Biochemist: The target is the ATP synthase epsilon chain from Candidatus Lambdaproteobacteria, and the binder is a nanobody, each numbered sequentially along its chain.
Target sequence: MSLILEIITPKARMVEVETTEVTLPGELGELGVLAGHIPLLTSLKSGVLRYQSVKETKAFAIHFGFAEIFNNRVTVLAKEAEAGALIDGAHAQAEVQRLHEALNSCEKSSKEEAKLIQELTKAETRLLASKS
Starting binder sequence: QVKLQESGGGLVQPGESLTLSCAVSVRVSSIQLRGWYRQAPGKQREMVASILSNGRIYYLDSVKGRFTVSRDNTKNTVKLQMNSLKPEDTAIYYCNAWLFLGDDLGEYWGQGTQVTVSS

In silico complex, binder last:
Amino acid sequence: MSLILEIITPKARMVEVETTEVTLPGELGELGVLAGHIPLLTSLKSGVLRYQSVKETKAFAIHFGFAEIFNNRVTVLAKEAEAGALIDGAHAQAEVQRLHEALNSCEKSSKEEAKLIQELTKAETRLLASKS
Amino acid sequence: QVKLQESGGGLVQPGESLTLSCAVSVRVSSIQLRGWYRQAPGKQREMVASILSNGRIYYLDSVKGRFTVSRDNTKNTVKLQMNSLKPEDTAIYYCNAWLFLGDDLGEYWGQGTQVTVSS
């Protein structure tokens, strides 16, 4: 009645735990996974991964990745993964505000705008993960 | 740069077999996820078969039992054995890989190889 969650980055296996539920930031929206889930392979957008750990929900900010769900195992490959508890929420909030201001002043449909949108998405994800 | 190159496509009759190969410019053992996708005219690209870093394998239901995906670390290739081919299997077949390179994660695609099963 449980899942194994594994989060892997180039630097380390960040997580390998037994859990009852994982929520993933899937390309088409939030995806909830329980034991018995059918096989699924999907890319992940920047977003917050959540899982149940004994007495609390834990969160990770994921910044480009892929998930496989197979035989009650959820394996996440991520370029970057940050534990929400270790994210400086005040810094993330300040970055969100700075990036909004930069976007308001940049040339529309430019390479600069595209880069700022990606940075803003990452900062917003980090902020959300820090609150959970 | 990571390069994936497919080969082995062609025209065959129903019931015949083909073996597709994907030559990979990095060691196959360093790939975290590898697989084969296909796209028929007018349809969306779909995953056909995939091998994970731990050896777990996924197959599309319509090809299960007929197709076998494998890797050959010695030849640095990923293969798709396609048996009992049907006209419905006609598509461009693409090799795909996700891998870690340095401190980065990337997704890579080959250019595709045509498989045509005559109707």

Structural biologist: The structures and binding outcomes here are all computed from predicted interfaces; none has been measured.

Biochemist: Start with the binder's CDR2, where Tyr58 packs against target Pro39 and Leu41. What does the substitution Y58R do?

Structural biologist: The modelled interface deteriorates sharply, so Tyr58 stays. The model cannot place Arg58 reliably, which leaves its new contacts unknown. A charged side chain probably suits nonpolar Pro39 and Leu41 poorly.

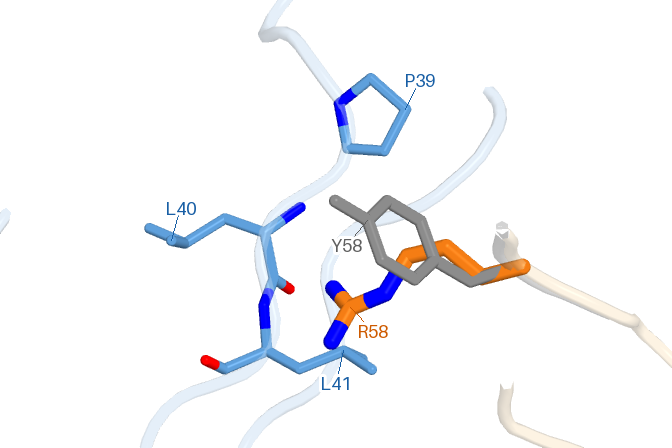
Y58R with the old side chain in gray, the new one in orange and target Pro39, Leu40 and Leu41 in blue, the variant laid onto the earlier design's pose. Only one of the repeated predictions is pictured each time, with dashes for its possible hydrogen bonds; the text counts only contacts that most of the models share.

Biochemist: Now CDR3. Phe100 packs on target Ile8, Thr9 and Pro10, while Asp104 packs on Lys79 and forms a salt bridge with it. What about F100Y/D104G?

Structural biologist: This mutant is a far poorer predicted binder, and neither substitution is kept. No trustworthy pose emerges for either residue. Gly104 cannot form the salt bridge to Lys79, a plausible contributor, but the pair doesn't show which change matters more.

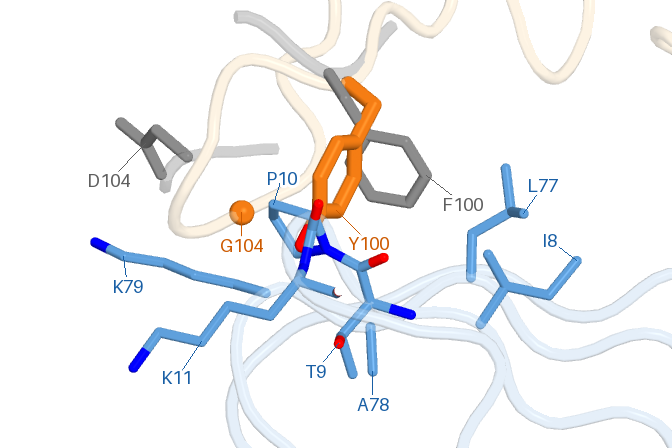
F100Y/D104G near target Ile8, Thr9, Pro10 and Lys79, the variant laid onto the earlier design's pose.

Biochemist: Gly102, also in CDR3, makes only slight contact with target Pro10. How does G102I fare?

Structural biologist: It is predicted to bind more weakly, so Gly102 remains. Where Ile102 would sit is uncertain. Its added bulk may be hard to fit where glycine had no side chain.

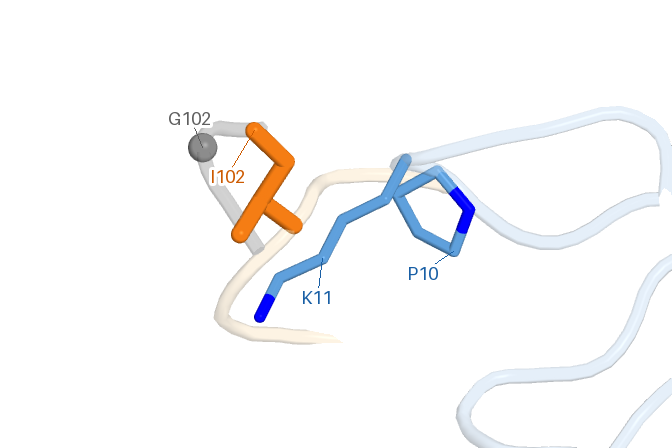
G102I near target Pro10 and Lys11.

Biochemist: In CDR2, Leu52 packs on target Glu68. L52V trims it slightly. What follows?

Structural biologist: The mutant is expected to be a weaker binder, and the working design keeps Leu52. Val52's contacts can't be read with confidence. Being shorter, it may simply reach the target less well.

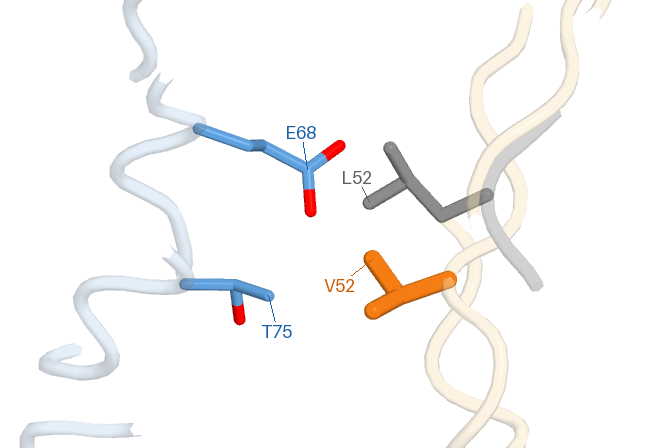
L52V near target Glu68 and Thr75.

Biochemist: Return to Phe100, on Ile8, Thr9 and Pro10, and Gly102, grazing Pro10. What if they change together, as F100R/G102F?

Structural biologist: A large predicted loss, so both original residues stay. The pose is again unreliable. Arg100 would put a charge where an aromatic ring met mostly nonpolar residues, which may be part of the problem; Phe102's share is unknown.

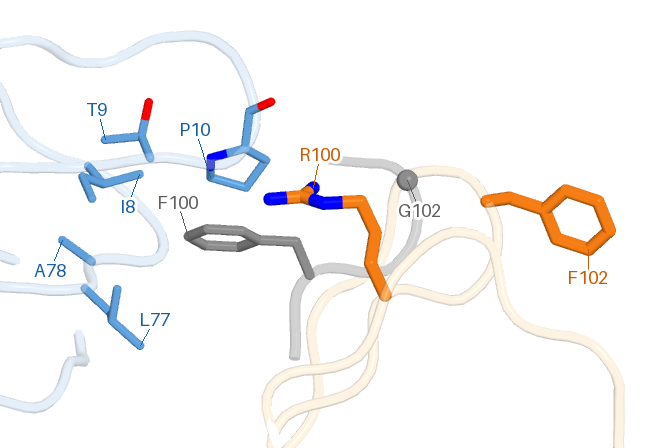
F100R/G102F near target Ile8, Thr9 and Pro10, the variant laid onto the earlier design's pose.

Biochemist: Arg56 in CDR2 has a salt bridge with target Glu68, packs on Phe70 and hydrogen-bonds to Thr75, though it lies close to like-charged Arg73. Consider R56N together with F100S, which alters the residue on Ile8, Thr9 and Pro10.

Structural biologist: The modelled interface is much worse, and neither substitution is adopted. Neither new residue has a dependable position. Small, polar Ser100 cannot replace the packing surface of Phe100, a likely contributor, but the pair leaves the effect of R56N unresolved.

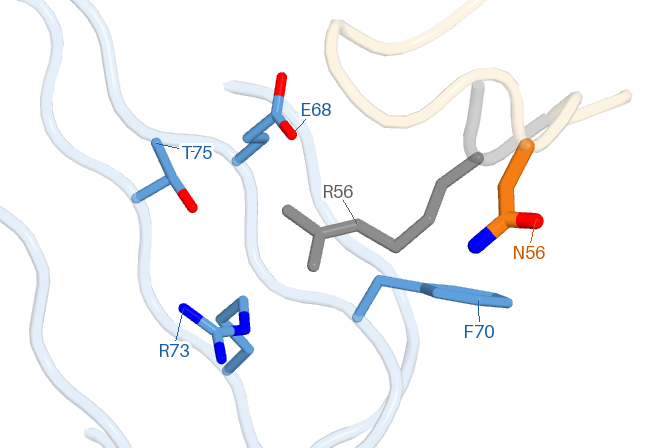
R56N near target Glu68, Phe70, Arg73 and Thr75.

Biochemist: F100G/D104G strips the side chains from two CDR3 positions: Phe100 on Ile8, Thr9 and Pro10, and Asp104 with its Lys79 salt bridge. The result?

Structural biologist: Predicted binding weakens greatly, so Phe100 and Asp104 both stay. The model settles on no clear pose. Glycine offers neither an aromatic ring nor a charge, so either loss, or both, could be responsible.

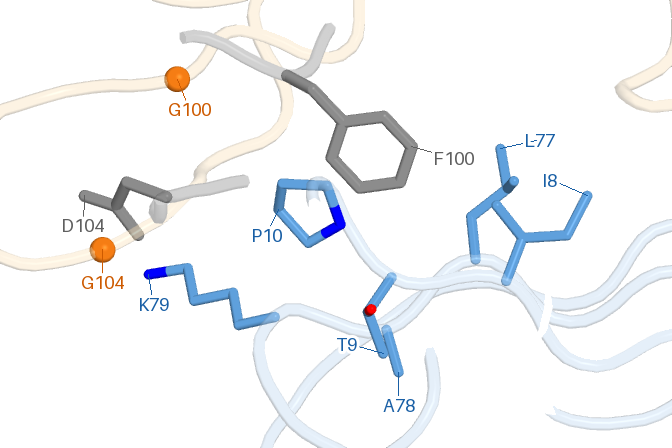
F100G/D104G near target Ile8, Thr9, Pro10 and Lys79.

Biochemist: Asp103 only grazes target Pro10, Lys11 and Lys79. D103E keeps the charge and lengthens the side chain. Does that matter?

Structural biologist: It does in the predictions: this is a poorer predicted binder, and Asp103 is retained. Glu103 has no confident placement, and the slight original contacts don't explain the drop.

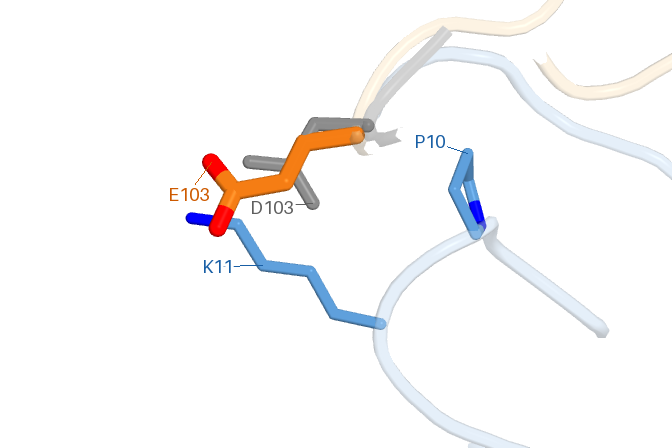
D103E near target Pro10 and Lys11.

Biochemist: Next, L33V/Y58H. Leu33 in CDR1 packs on target Phe66, and Tyr58 in CDR2 on Pro39 and Leu41.

Structural biologist: The mutant is predicted to bind much more tightly, and both substitutions enter the working design. Val33 still packs on Phe66. His58 keeps Leu41, loses Pro39, and gains packing and a hydrogen bond with Glu68. Nearby, Leu52 picks up Leu41 as framework Met47 lets it go. The new polar link to Glu68 may help, but the gain can't be divided between the two changes.

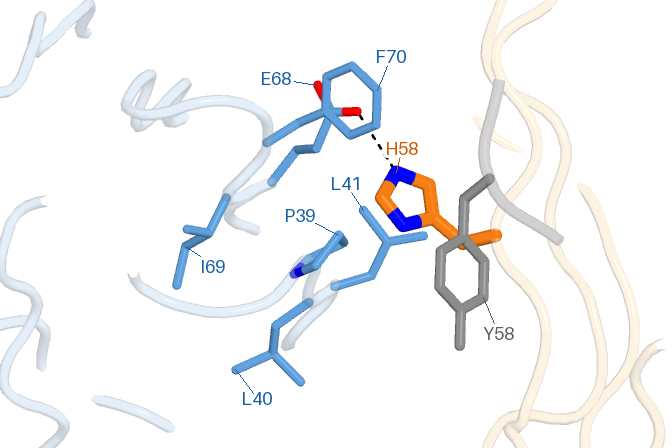
Y58H near target Pro39, Leu41, Glu68 and Phe70.

Biochemist: In this new working design, Arg56 packs on Glu68 and Phe70 and keeps its salt bridge with Glu68. What happens with R56S?

Structural biologist: The modelled interface improves, and Ser56 is carried forward. Ser56 packs only on Phe70, so the salt bridge is gone. In exchange, Ile31 reaches Ile8, Leu52 adds Phe70, and the backbone of Ser53 hydrogen-bonds to Glu68. There are costs: Gln32 loses Leu77, and His58 loses Leu41 and its hydrogen bond to Glu68. The smaller serine may let neighboring residues settle better.

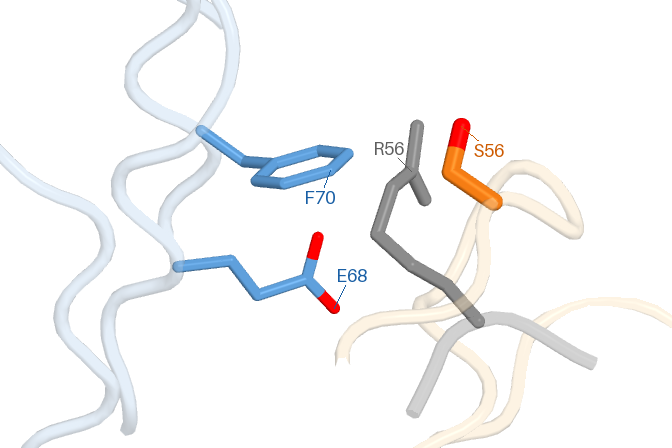
R56S near target Glu68 and Phe70.

Biochemist: Leu105 in CDR3 packs on target Leu77, Ala78 and Lys79. How does L105A score against the working design?

Structural biologist: It is expected to be a much weaker binder, and Leu105 stays. Ala105 has only marginal contact with Phe64 and Lys79. The whole pose shifts: Ile31 loses Ile8, Leu52 loses Leu41, and Ser56 loses Phe70. Alanine is probably too small to fill leucine's place.

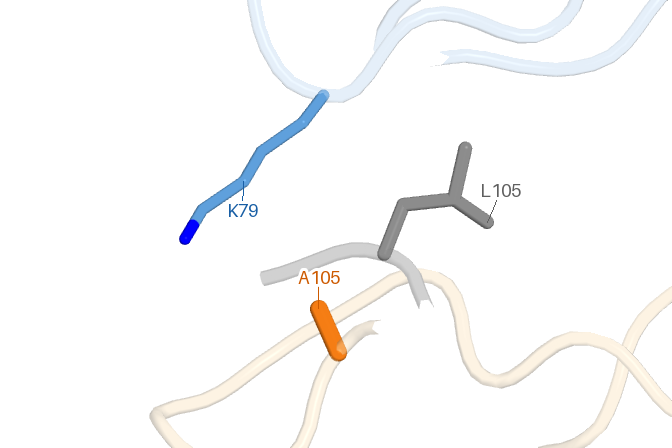
L105A near target Lys79, with the old binder laid onto the new pose.

Biochemist: V33L/I57T puts leucine back at position 33, where Val33 packs on Phe66, and changes Ile57, which lightly touches Phe70.

Structural biologist: The modelled interface deteriorates badly, so Val33 and Ile57 are kept. No reliable new contacts can be given. Thr57 is more polar than the isoleucine it replaces beside Phe70, which might contribute, but the two effects are not separated.

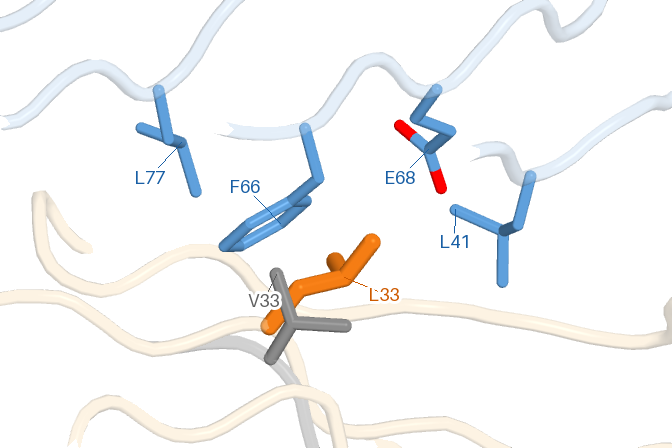
V33L near target Leu41, Phe66, Glu68 and Leu77.

Biochemist: Back to position 58. His58 now packs only on Pro39. What does H58M change?

Structural biologist: This is a better predicted binder, and Met58 joins the working design. It packs on Pro39, Leu41 and Phe70. Gln32 regains Leu77 and Leu105 adds Phe64, although Ile31 loses Ile8 and Trp98 loses Gly65. Methionine's nonpolar side chain plausibly suits these nonpolar neighbors.

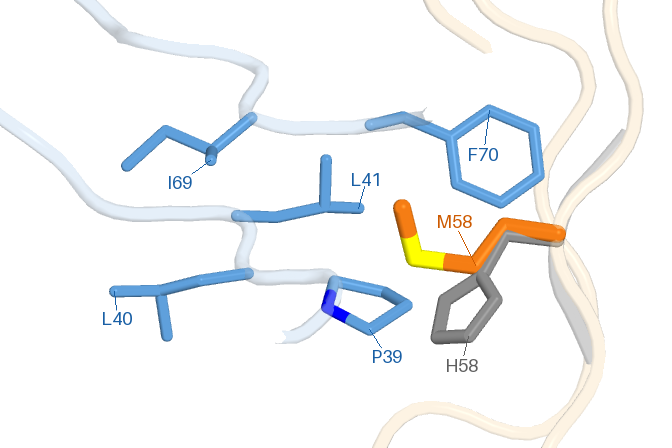
H58M near target Pro39, Leu40, Leu41 and Phe70.

Biochemist: V33A/L105R alters Val33, now on Phe66 and Glu68, and Leu105, now on Phe64, Gly65, Leu77, Ala78 and Lys79.

Structural biologist: Predicted binding is far weaker, so neither change is kept. The new side chains have no trustworthy positions. Arg105 would bring positive charge toward Lys79, a likely problem, though Ala33 may also contribute.

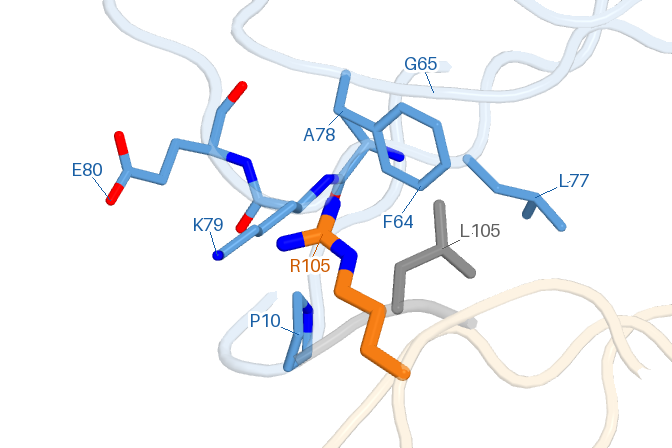
L105R near target Phe64, Leu77, Ala78 and Lys79, the variant laid onto the earlier design's pose.

Biochemist: What about Q32S/L52F? Gln32 packs on Leu77, and Leu52 on Leu41, Glu68 and Phe70.

Structural biologist: A much poorer predicted binder; Gln32 and Leu52 remain. Ser32 has no steady target contact, while Phe52 keeps all three of leucine's partners. Trp98 gains Gly65, but Met58 loses Phe70 and Leu105 loses Phe64. Serine's shorter side chain may explain the lost Leu77 contact, but the overall drop belongs to the pair.

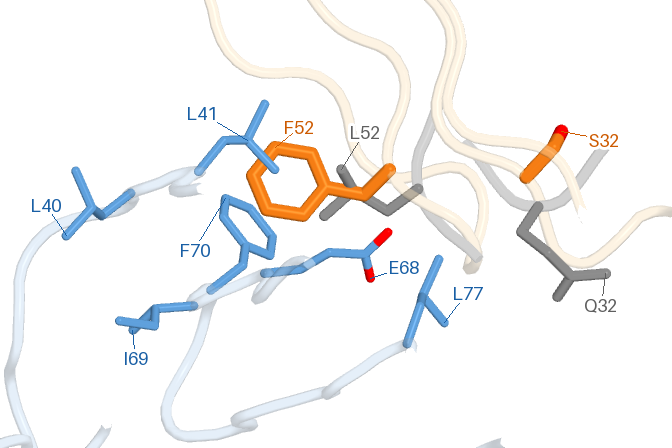
Q32S/L52F near target Leu41, Glu68, Phe70 and Leu77.

Biochemist: Asp103 still only brushes Pro10, Lys11 and Lys79. Does reversing its charge with D103R matter?

Structural biologist: Hardly: the modelled interface is about as good as before, and the substitution is not carried forward. Arg103 grazes Pro10 and Lys79. With such slight contact either way, the side chain may have little influence here.

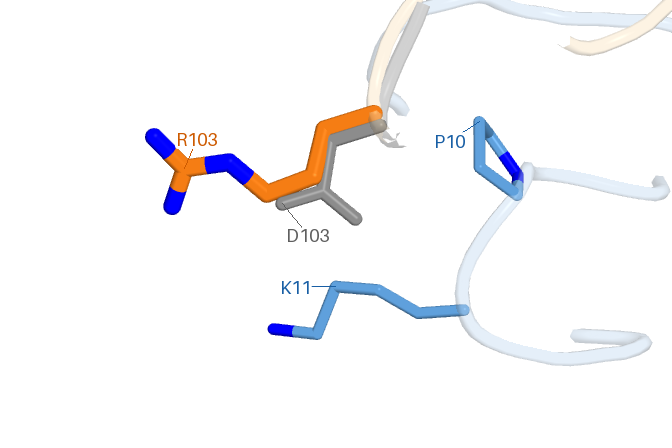
D103R near target Pro10 and Lys11.

Biochemist: Which design finishes ahead?

Structural biologist: The one carrying L33V/R56S/Y58M relative to the start. It is a far better predicted binder than the starting design.
Final binder sequence: QVKLQESGGGLVQPGESLTLSCAVSVRVSSIQVRGWYRQAPGKQREMVASILSNGSIMYLDSVKGRFTVSRDNTKNTVKLQMNSLKPEDTAIYYCNAWLFLGDDLGEYWGQGTQVTVSS

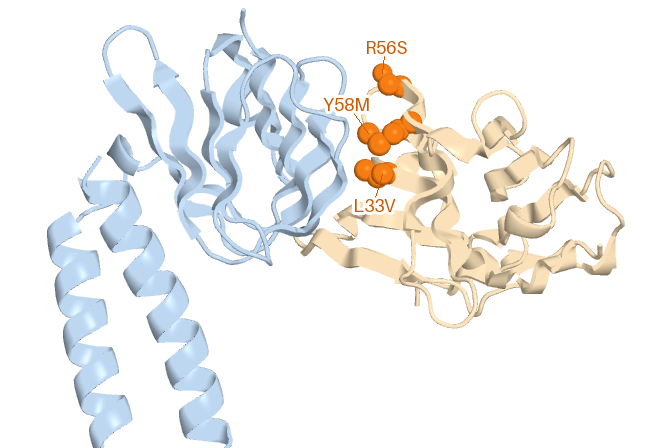
The whole final complex, with the target pale blue, the binder pale orange and the side chains that differ from the start as orange spheres.

Biochemist: So what does this target want from a binder?

Structural biologist: The predictions favor a mostly nonpolar surface with a few well-placed polar contacts. Position 105 needs a leucine-sized nonpolar side chain against Leu77, Ala78 and Lys79; alanine alone is costly. Position 58 favors methionine over histidine against Pro39, Leu41 and Phe70, and arginine should be avoided. Leucine at 52 is favored over valine; phenylalanine was tried only alongside Q32S, so its own effect is open.

At 56, small serine beats arginine, even at the cost of a salt bridge with Glu68. Keep glycine at 102 rather than isoleucine. Position 103 is harder to read: glutamate hurts in the starting design, yet arginine is nearly neutral in the final one.

Other lessons are tentative because the edits came in pairs. Keep Phe100 on Ile8, Thr9 and Pro10, and Asp104 opposite Lys79: every pair that changed Phe100 fared far worse, including both that also removed Asp104. Valine at 33, against Phe66, appears in the better designs, but its own contribution was never isolated.